Side-chain substitutions in a nanobody against adenylate kinase

The target is a bacterial adenylate kinase: MHKYIFMGPQGSGKSTQADLLKADFDLVHISVGEIFRWHVTNHTKTAARITRIIDAGQLVPDEVVEEIVASRLQLHDWNYGFILDGFPRNRPQAEFFLESYDIDAVVLLDVPEKIALERIMSRHRSDDTPEAVRGRLADYHSKTKPIIELFSHKELVYRVDAGKGVEEVQREVRERLGFPLNVGSNG

The starting binder is a nanobody, numbered sequentially like the target: QVQLQESGGGLVQPGGSLRLSCSASGSLSSINVVGWYRQALGKQRELVANIARDGSIKYIDSVKGRFTISRDNAKNMVYLQMNSLKPEDTAVYFCNAKRYSILDGYEEYDYWGQGTQVTVSS

Predicted complex (target, then binder):
Amino acid sequence: MHKYIFMGPQGSGKSTQADLLKADFDLVHISVGEIFRWHVTNHTKTAARITRIIDAGQLVPDEVVEEIVASRLQLHDWNYGFILDGFPRNRPQAEFFLESYDIDAVVLLDVPEKIALERIMSRHRSDDTPEAVRGRLADYHSKTKPIIELFSHKELVYRVDAGKGVEEVQREVRERLGFPLNVGSNG
Amino acid sequence: QVQLQESGGGLVQPGGSLRLSCSASGSLSSINVVGWYRQALGKQRELVANIARDGSIKYIDSVKGRFTISRDNAKNMVYLQMNSLKPEDTAVYFCNAKRYSILDGYEEYDYWGQGTQVTVSS
Repeated sequence: MHKYIFMGPQGSGKSTQADLLKADFDLVHISVGEIFRWHVTNHTKTAARITRIIDAGQLVPDEVVEEIVASRLQLHDWNYGFILDGFPRNRPQAEFFLESYDIDAVVLLDVPEKIALERIMSRHRSDDTPEAVRGRLADYHSKTKPIIELFSHKELVYRVDAGKGVEEVQREVRERLGFPLNVGSNG
Repeated sequence: QVQLQESGGGLVQPGGSLRLSCSASGSLSSINVVGWYRQALGKQRELVANIARDGSIKYIDSVKGRFTISRDNAKNMVYLQMNSLKPEDTAVYFCNAKRYSILDGYEEYDYWGQGTQVTVSS
């Protein structure tokens, strides 16, 4: 089965690309962000634990995130592949994952800072400034570099130019991973 | 959107006092941690003090008993009262706010002010 991690900063379009790919193939988009949202909106014990941690001014510990991902993967129907999105976010998480799971590729969606910034700012959110967004992008690259190095040493990384249009990026993703470019097309 | 602006820096003699203020353009009620960092010339930026949403306060050892952090969410203000200032406290002081968003998929938002210079001249 096809087992992928999609990586990219905010504004890279990785969730869009994952959704387009799963729409045509037997893949499940496992979004860690959506798992967190589910916990919060359903007021689980996990959400309460996380809220207490962040209200004390602390980041969510890696072990909590790892437990959430592992629990989700234990429920996975292995008749389908998956695209993991939003994890790992640091080297300890990446090392945890590789100790227990195989993957076939890491798709790295490289997006120029200017384009990522334009995409983020176009969402019309009032909680971001260009300076704040640039800081988060720089922080993302700093934290992600060790992860990319780890996966690159295992020859798992496929770098994709995510500055292009949605269809062009999807085409490159499919070509690099060996998927047909036009599923269901009989033309 | 949270924009931070520091004020209150300046030149002071050893043993003197300054009060730094940080004005926020957005609501601080959604912010998980607010605090002050400083960066001396040629050194890395370091935490000085912070105050978490649950009221927890942290100071680095070198400022304990001399500096006091406080926040006023109604006025969107963060303060750092600095007493018994020493030459080693000379630095650019930055206001910082951190928002941890679980609803946006486990994201950290980091907001910084432009900094205010504090100089303690011996």

All structures and effects here are computed rather than measured, with each effect resting on a model's assessment of the predicted interface.

1. The first mutant changes V to E at position 33 (CDR1) and D to S at position 54 (CDR2). In the starting design, our reference, V33 rests on target G57, while D54 lies against target D55 and A56 and shares a backbone hydrogen bond with D55. Carrying both substitutions, the binder is predicted to be greatly impaired in binding. No reliable pose emerges. Burying a charge against G57 may be costly, but either change could be responsible.

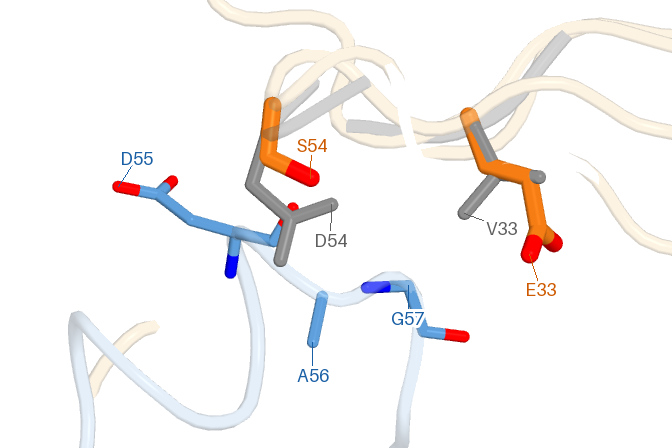
V33E and D54S overlaid on the reference pose near target D55, A56 and G57, with old side chains gray, new ones orange and target residues blue. These views use one predicted model apiece and draw its polar contacts as dashes; the description keeps to bonds found in a majority of the models.

2. This mutant combines V to T at position 33, A to N at 52, and Y to W at both 106 and 109. V33 and A52 meet target G57 and A56. In CDR3, Y109 leans on target R136, and Y106 nestles among target F36, V60, V65 and R89, hydrogen bonding to V60 and R89. If these substitutions are introduced, binding is expected to weaken sharply. The placement becomes uncertain, perhaps because larger or more polar groups disturb close-fitting sites.

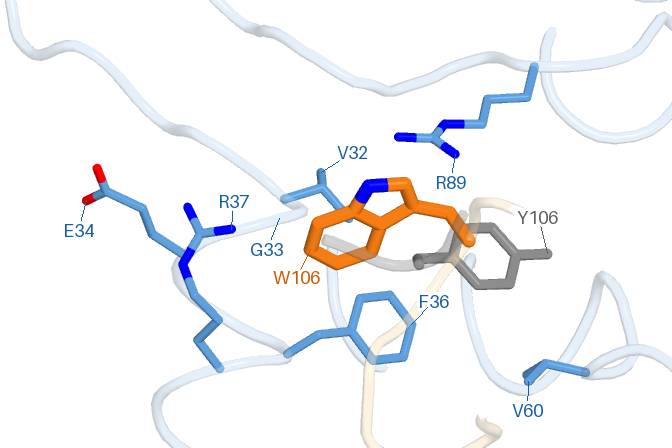
Y106W superimposed on the reference pose, with target F36, R37, V60 and R89 nearby.

3. Next come D to P at position 54, whose backbone bonds to target D55, and E to D at 107, which forms a salt bridge with target R89. When introduced together, they severely impair predicted binding. The model settles on no pose. Proline lacks an amide hydrogen and constrains the loop, while aspartate has a shorter reach; either could matter.

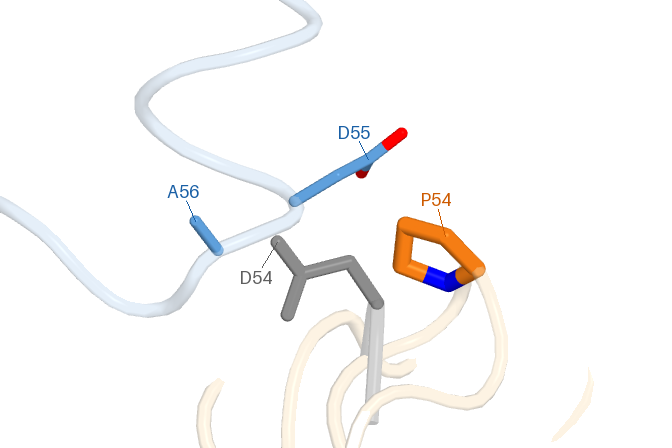
D54P beside target D55 and A56.

4. The substitutions are N to Y at position 32, R to Y at 53, R to Q at 99 and D to N at 110. N32 hydrogen bonds to the backbone of target I54, and R53 engages target D55 through its backbone and a salt bridge; R99 and D110 have no stable partner. With these changes, the binder is much poorer in modelled binding. Its position is unresolved, and losing the charge pair with D55 is one plausible cause.

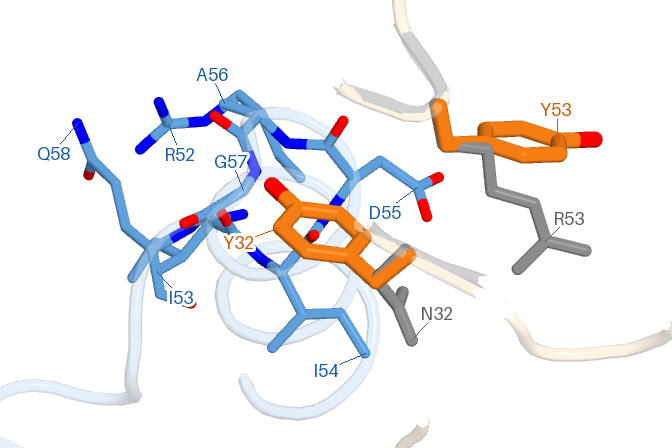
N32Y and R53Y laid onto the reference pose along target R52 to Q58.

5. Here CDR3 receives R to T at position 99, L to F at 103, Y to R at 106 and Y to F at 109. R99 has no lasting contact, L103 touches target V40 and bonds through its backbone to R37, Y106 occupies the target's F36 and V60 patch, and Y109 meets target R136. If these are introduced, binding is predicted to weaken. No dependable pose results. Arginine seems ill suited to a hydrophobic patch beside target R89, though its effect is not isolated.

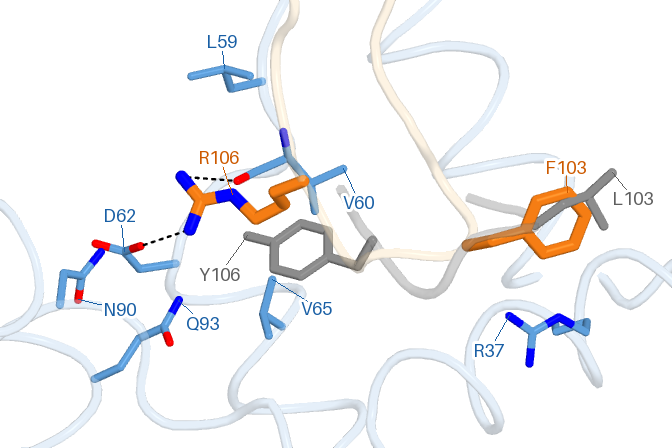
Y106R and L103F with target residues including R37, V60, D62 and V65.

6. We now change R to H at position 53, the partner of target D55, and Y to W at 100, which lies across target I54, G57, Q58 and L59. Together these substitutions impair computed binding. The pose is uncertain. A mostly neutral histidine probably cannot sustain the salt bridge, and tryptophan may fit its site less well.

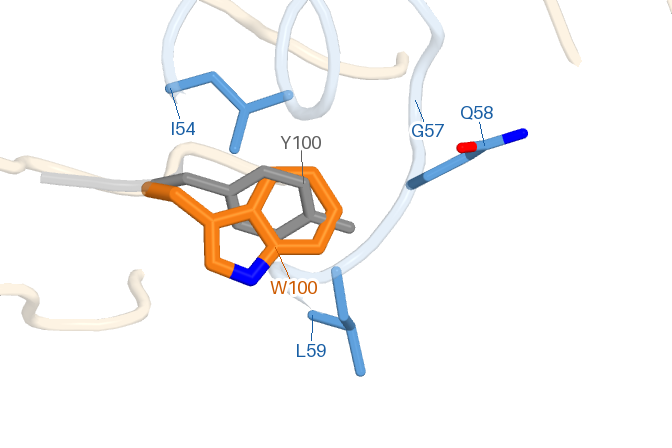
Y100W against target I54, G57, Q58 and L59.

7. This mutant has D to N at position 54, against target D55 and A56, and D to V at 110, which lacks a steady contact. Carrying the pair, the binder is improved in predicted binding and becomes the reference. N54 keeps the aspartate's contacts, V110 grazes target A132, and binder N32 and Y109 gain packing on target I54 and D127. Removing negative charge beside D55 without changing shape may help, although V110 could also contribute.

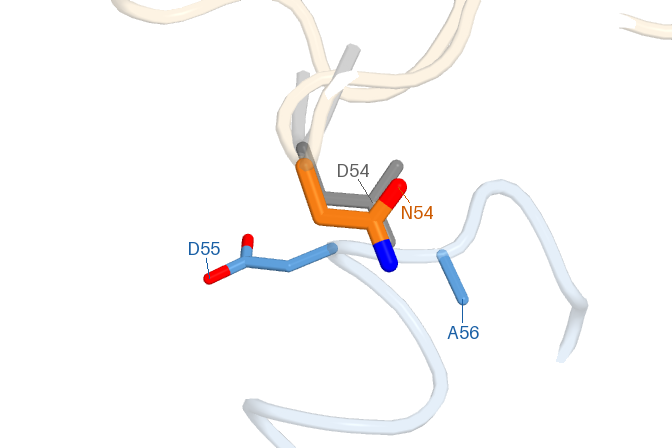
D54N next to target D55 and A56.

8. The sole substitution is N to Y at position 54, where asparagine adjoins target D55 and A56. If it is introduced, binding is expected to fall steeply. No trustworthy pose remains, suggesting that this CDR2 turn cannot accommodate a large ring while keeping its backbone against the target.

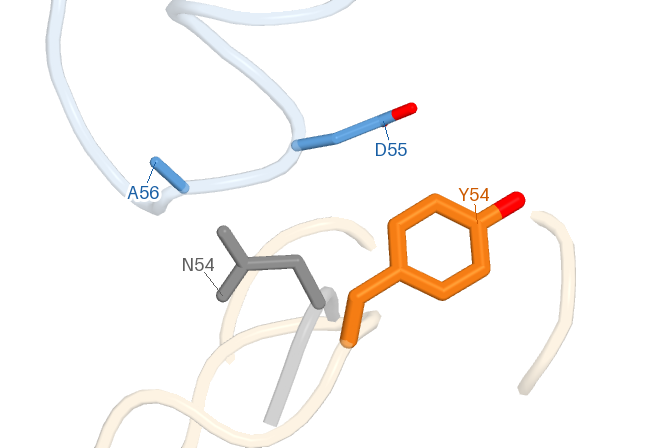
N54Y alongside target D55 and A56.

9. Now N becomes E at position 32 and E becomes G at 107. N32 packs against target I54 and bonds to its backbone; E107 pairs with target R89. In this binder, the substitutions impair predicted binding. E32 still touches I54 but loses the hydrogen bond, and G107 has no regular partner. Glutamate cannot donate to a backbone carbonyl and may be repelled by target D55, but the two changes are not separated here.

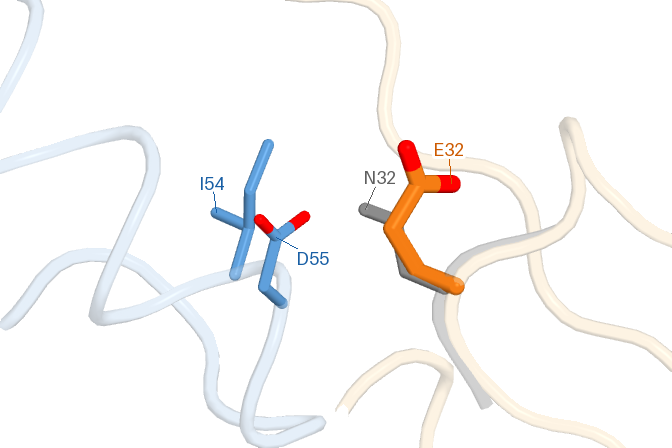
N32E near target I54 and D55.

10. This mutant changes R to Y at position 53, G to E at 105, E to W at 108 and Y to L at 111. R53 pairs with target D55, and the G105 backbone bonds to target R89. E108 rests on target L59 near the like-charged D139, while Y111 brushes target D127 and A132. So altered, the binder is heavily impaired in modelled binding. With no clear pose, crowding in CDR3 and loss of the D55 salt bridge are both possible explanations.

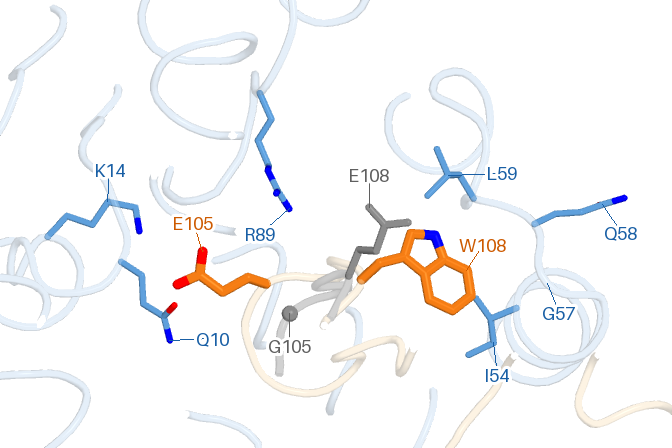
E108W and G105E among target residues including Q10, K14, L59 and R89.

11. We substitute A to L at position 52, against target A56, and D to Y at 104, which bridges to target R125 but also lies near the acidic D127. If both are introduced, binding is predicted to weaken greatly. The model cannot place the binder with confidence. Leucine may crowd A56, and tyrosine gives up a charge suited to the target's arginines.

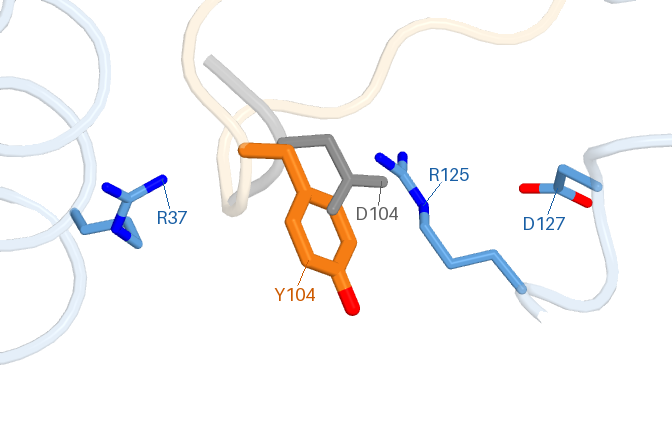
D104Y with target R37, R125 and D127.

12. The only change is Y to N at position 100, whose ring covers target I54, G57, Q58 and L59. When introduced, it impairs predicted binding. N100 reaches only I54, and binder D104 loses its bridge to target R125. New contacts form elsewhere, but apparently do not replace the ring's broad packing surface.

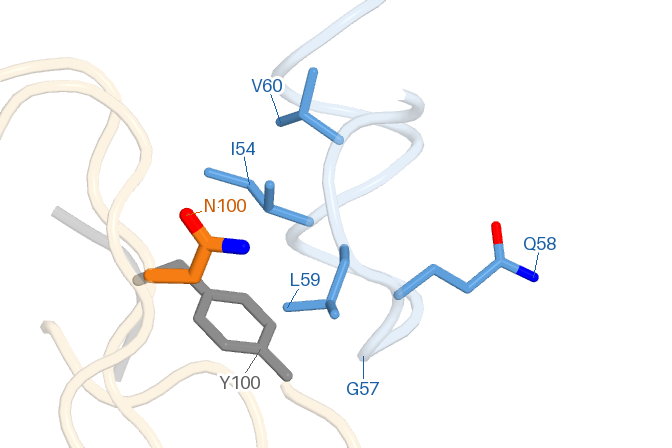
Y100N beside target I54 and G57 to V60.

13. This mutant pairs Y to L at position 100, on that same surface, with I to F at 102, which sits among target F36, V40, I50 and I54. Carrying them, the binder is expected to bind less well. F102 keeps the same neighbors, but L100 misses target L59, and the bridge from binder D104 to target R125 disappears. Position 100 may need tyrosine's particular shape, though F102 could share the cost.

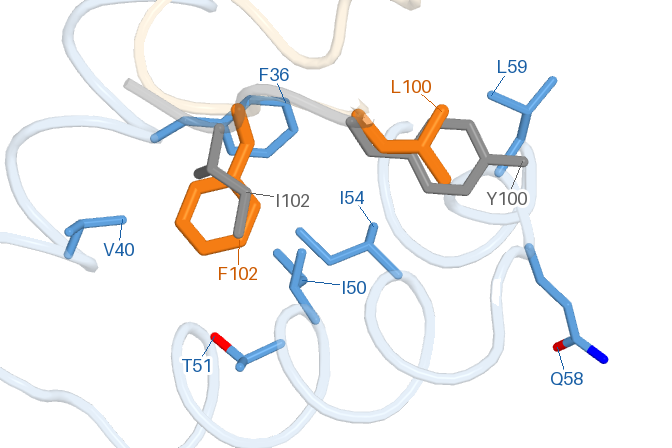
I102F and Y100L near target F36, V40, I50, I54, Q58 and L59.

14. The substitutions are L to I at position 28, I to F at 31, S to N at 101 and L to E at 103. Only L103 has steady contacts, with target R37 and V40. If all are introduced, binding is predicted to improve, and this mutant becomes the reference. N101 hydrogen bonds to target D127, and E103 lightly touches target G33, R37 and R125, while I28 and F31 make no lasting contact. Binder I102 shifts from target I50 and I54 toward R37, and Y106 picks up I50. Better polar matching may explain the gain, but no single substitution can be credited.

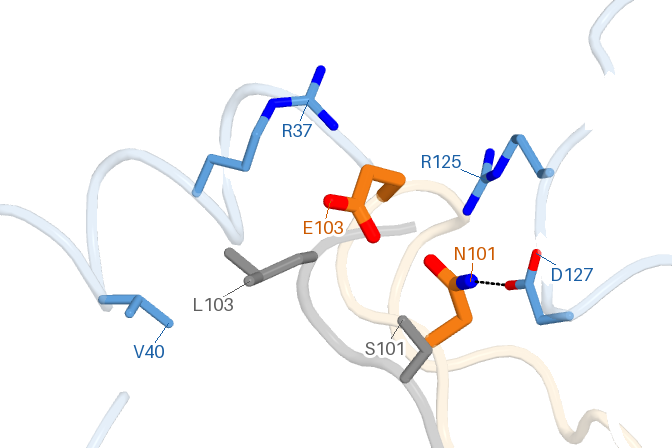
L103E and S101N with target R37, V40, R125 and D127.

15. Here E changes to G at position 107 alone, removing a side chain that pairs with target R89. When introduced into this binder, it improves predicted binding and is kept. G107 only skims target R89 and R136, while binder D104 gains a salt bridge with R136. Glycine may let the loop settle differently. The loss in mutant 9 may therefore reflect E32, or the different background.

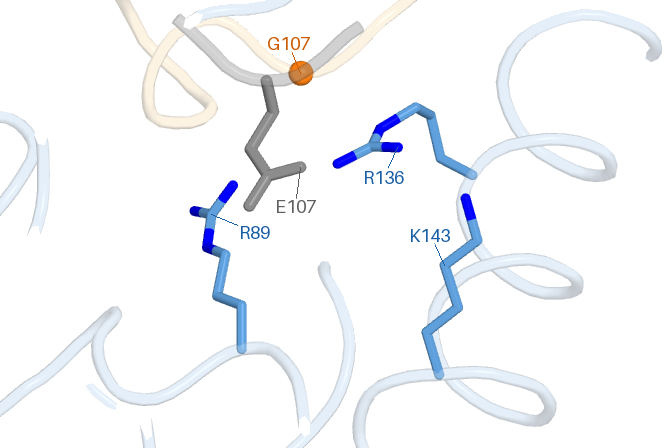
E107G near target R89, R136 and K143.

The best design carries the substitutions of mutants 7, 14 and 15. Its modelled interface is confident, and it is predicted to bind far better than the starting nanobody: QVQLQESGGGLVQPGGSLRLSCSASGSISSFNVVGWYRQALGKQRELVANIARNGSIKYIDSVKGRFTISRDNAKNMVYLQMNSLKPEDTAVYFCNAKRYNIEDGYGEYVYWGQGTQVTVSS

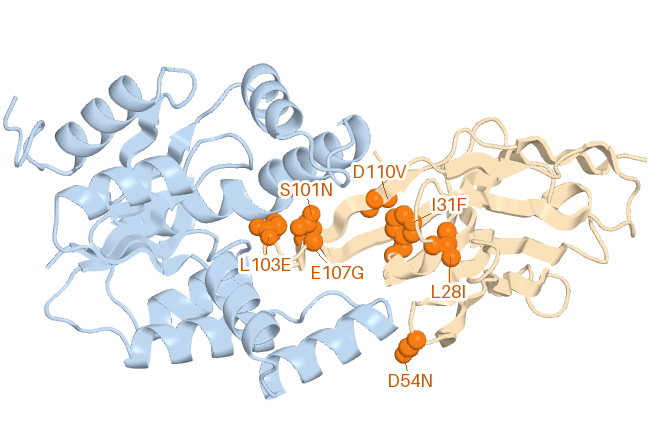
The final complex, with the target pale blue, the binder pale orange and side chains that differ from the start as orange spheres.

The predictions favor a close fit along target I54 to L59. On the binder, this means a hydrogen bond donor at 32, compact nonpolar residues at 33 and 52, arginine at 53 to pair with target D55, asparagine at 54 and tyrosine at 100. Binder I102 and Y106 supply hydrophobic and aromatic packing around target F36, V40, I50 and V60.

Around this core, the models favor matched polar groups: binder E103 and D104 with target R37 and R136, and binder R99 and N101 with target D127. Binder Y109 and Y111 also pack near D127, and glycine suits 107 in the final loop.

The clearest changes to avoid, each predicted to hurt alone, are a large ring at 54 and a small polar residue at 100. Replacing V33, A52, R53 or Y106 also looks unfavorable, though those positions are tested only in combination.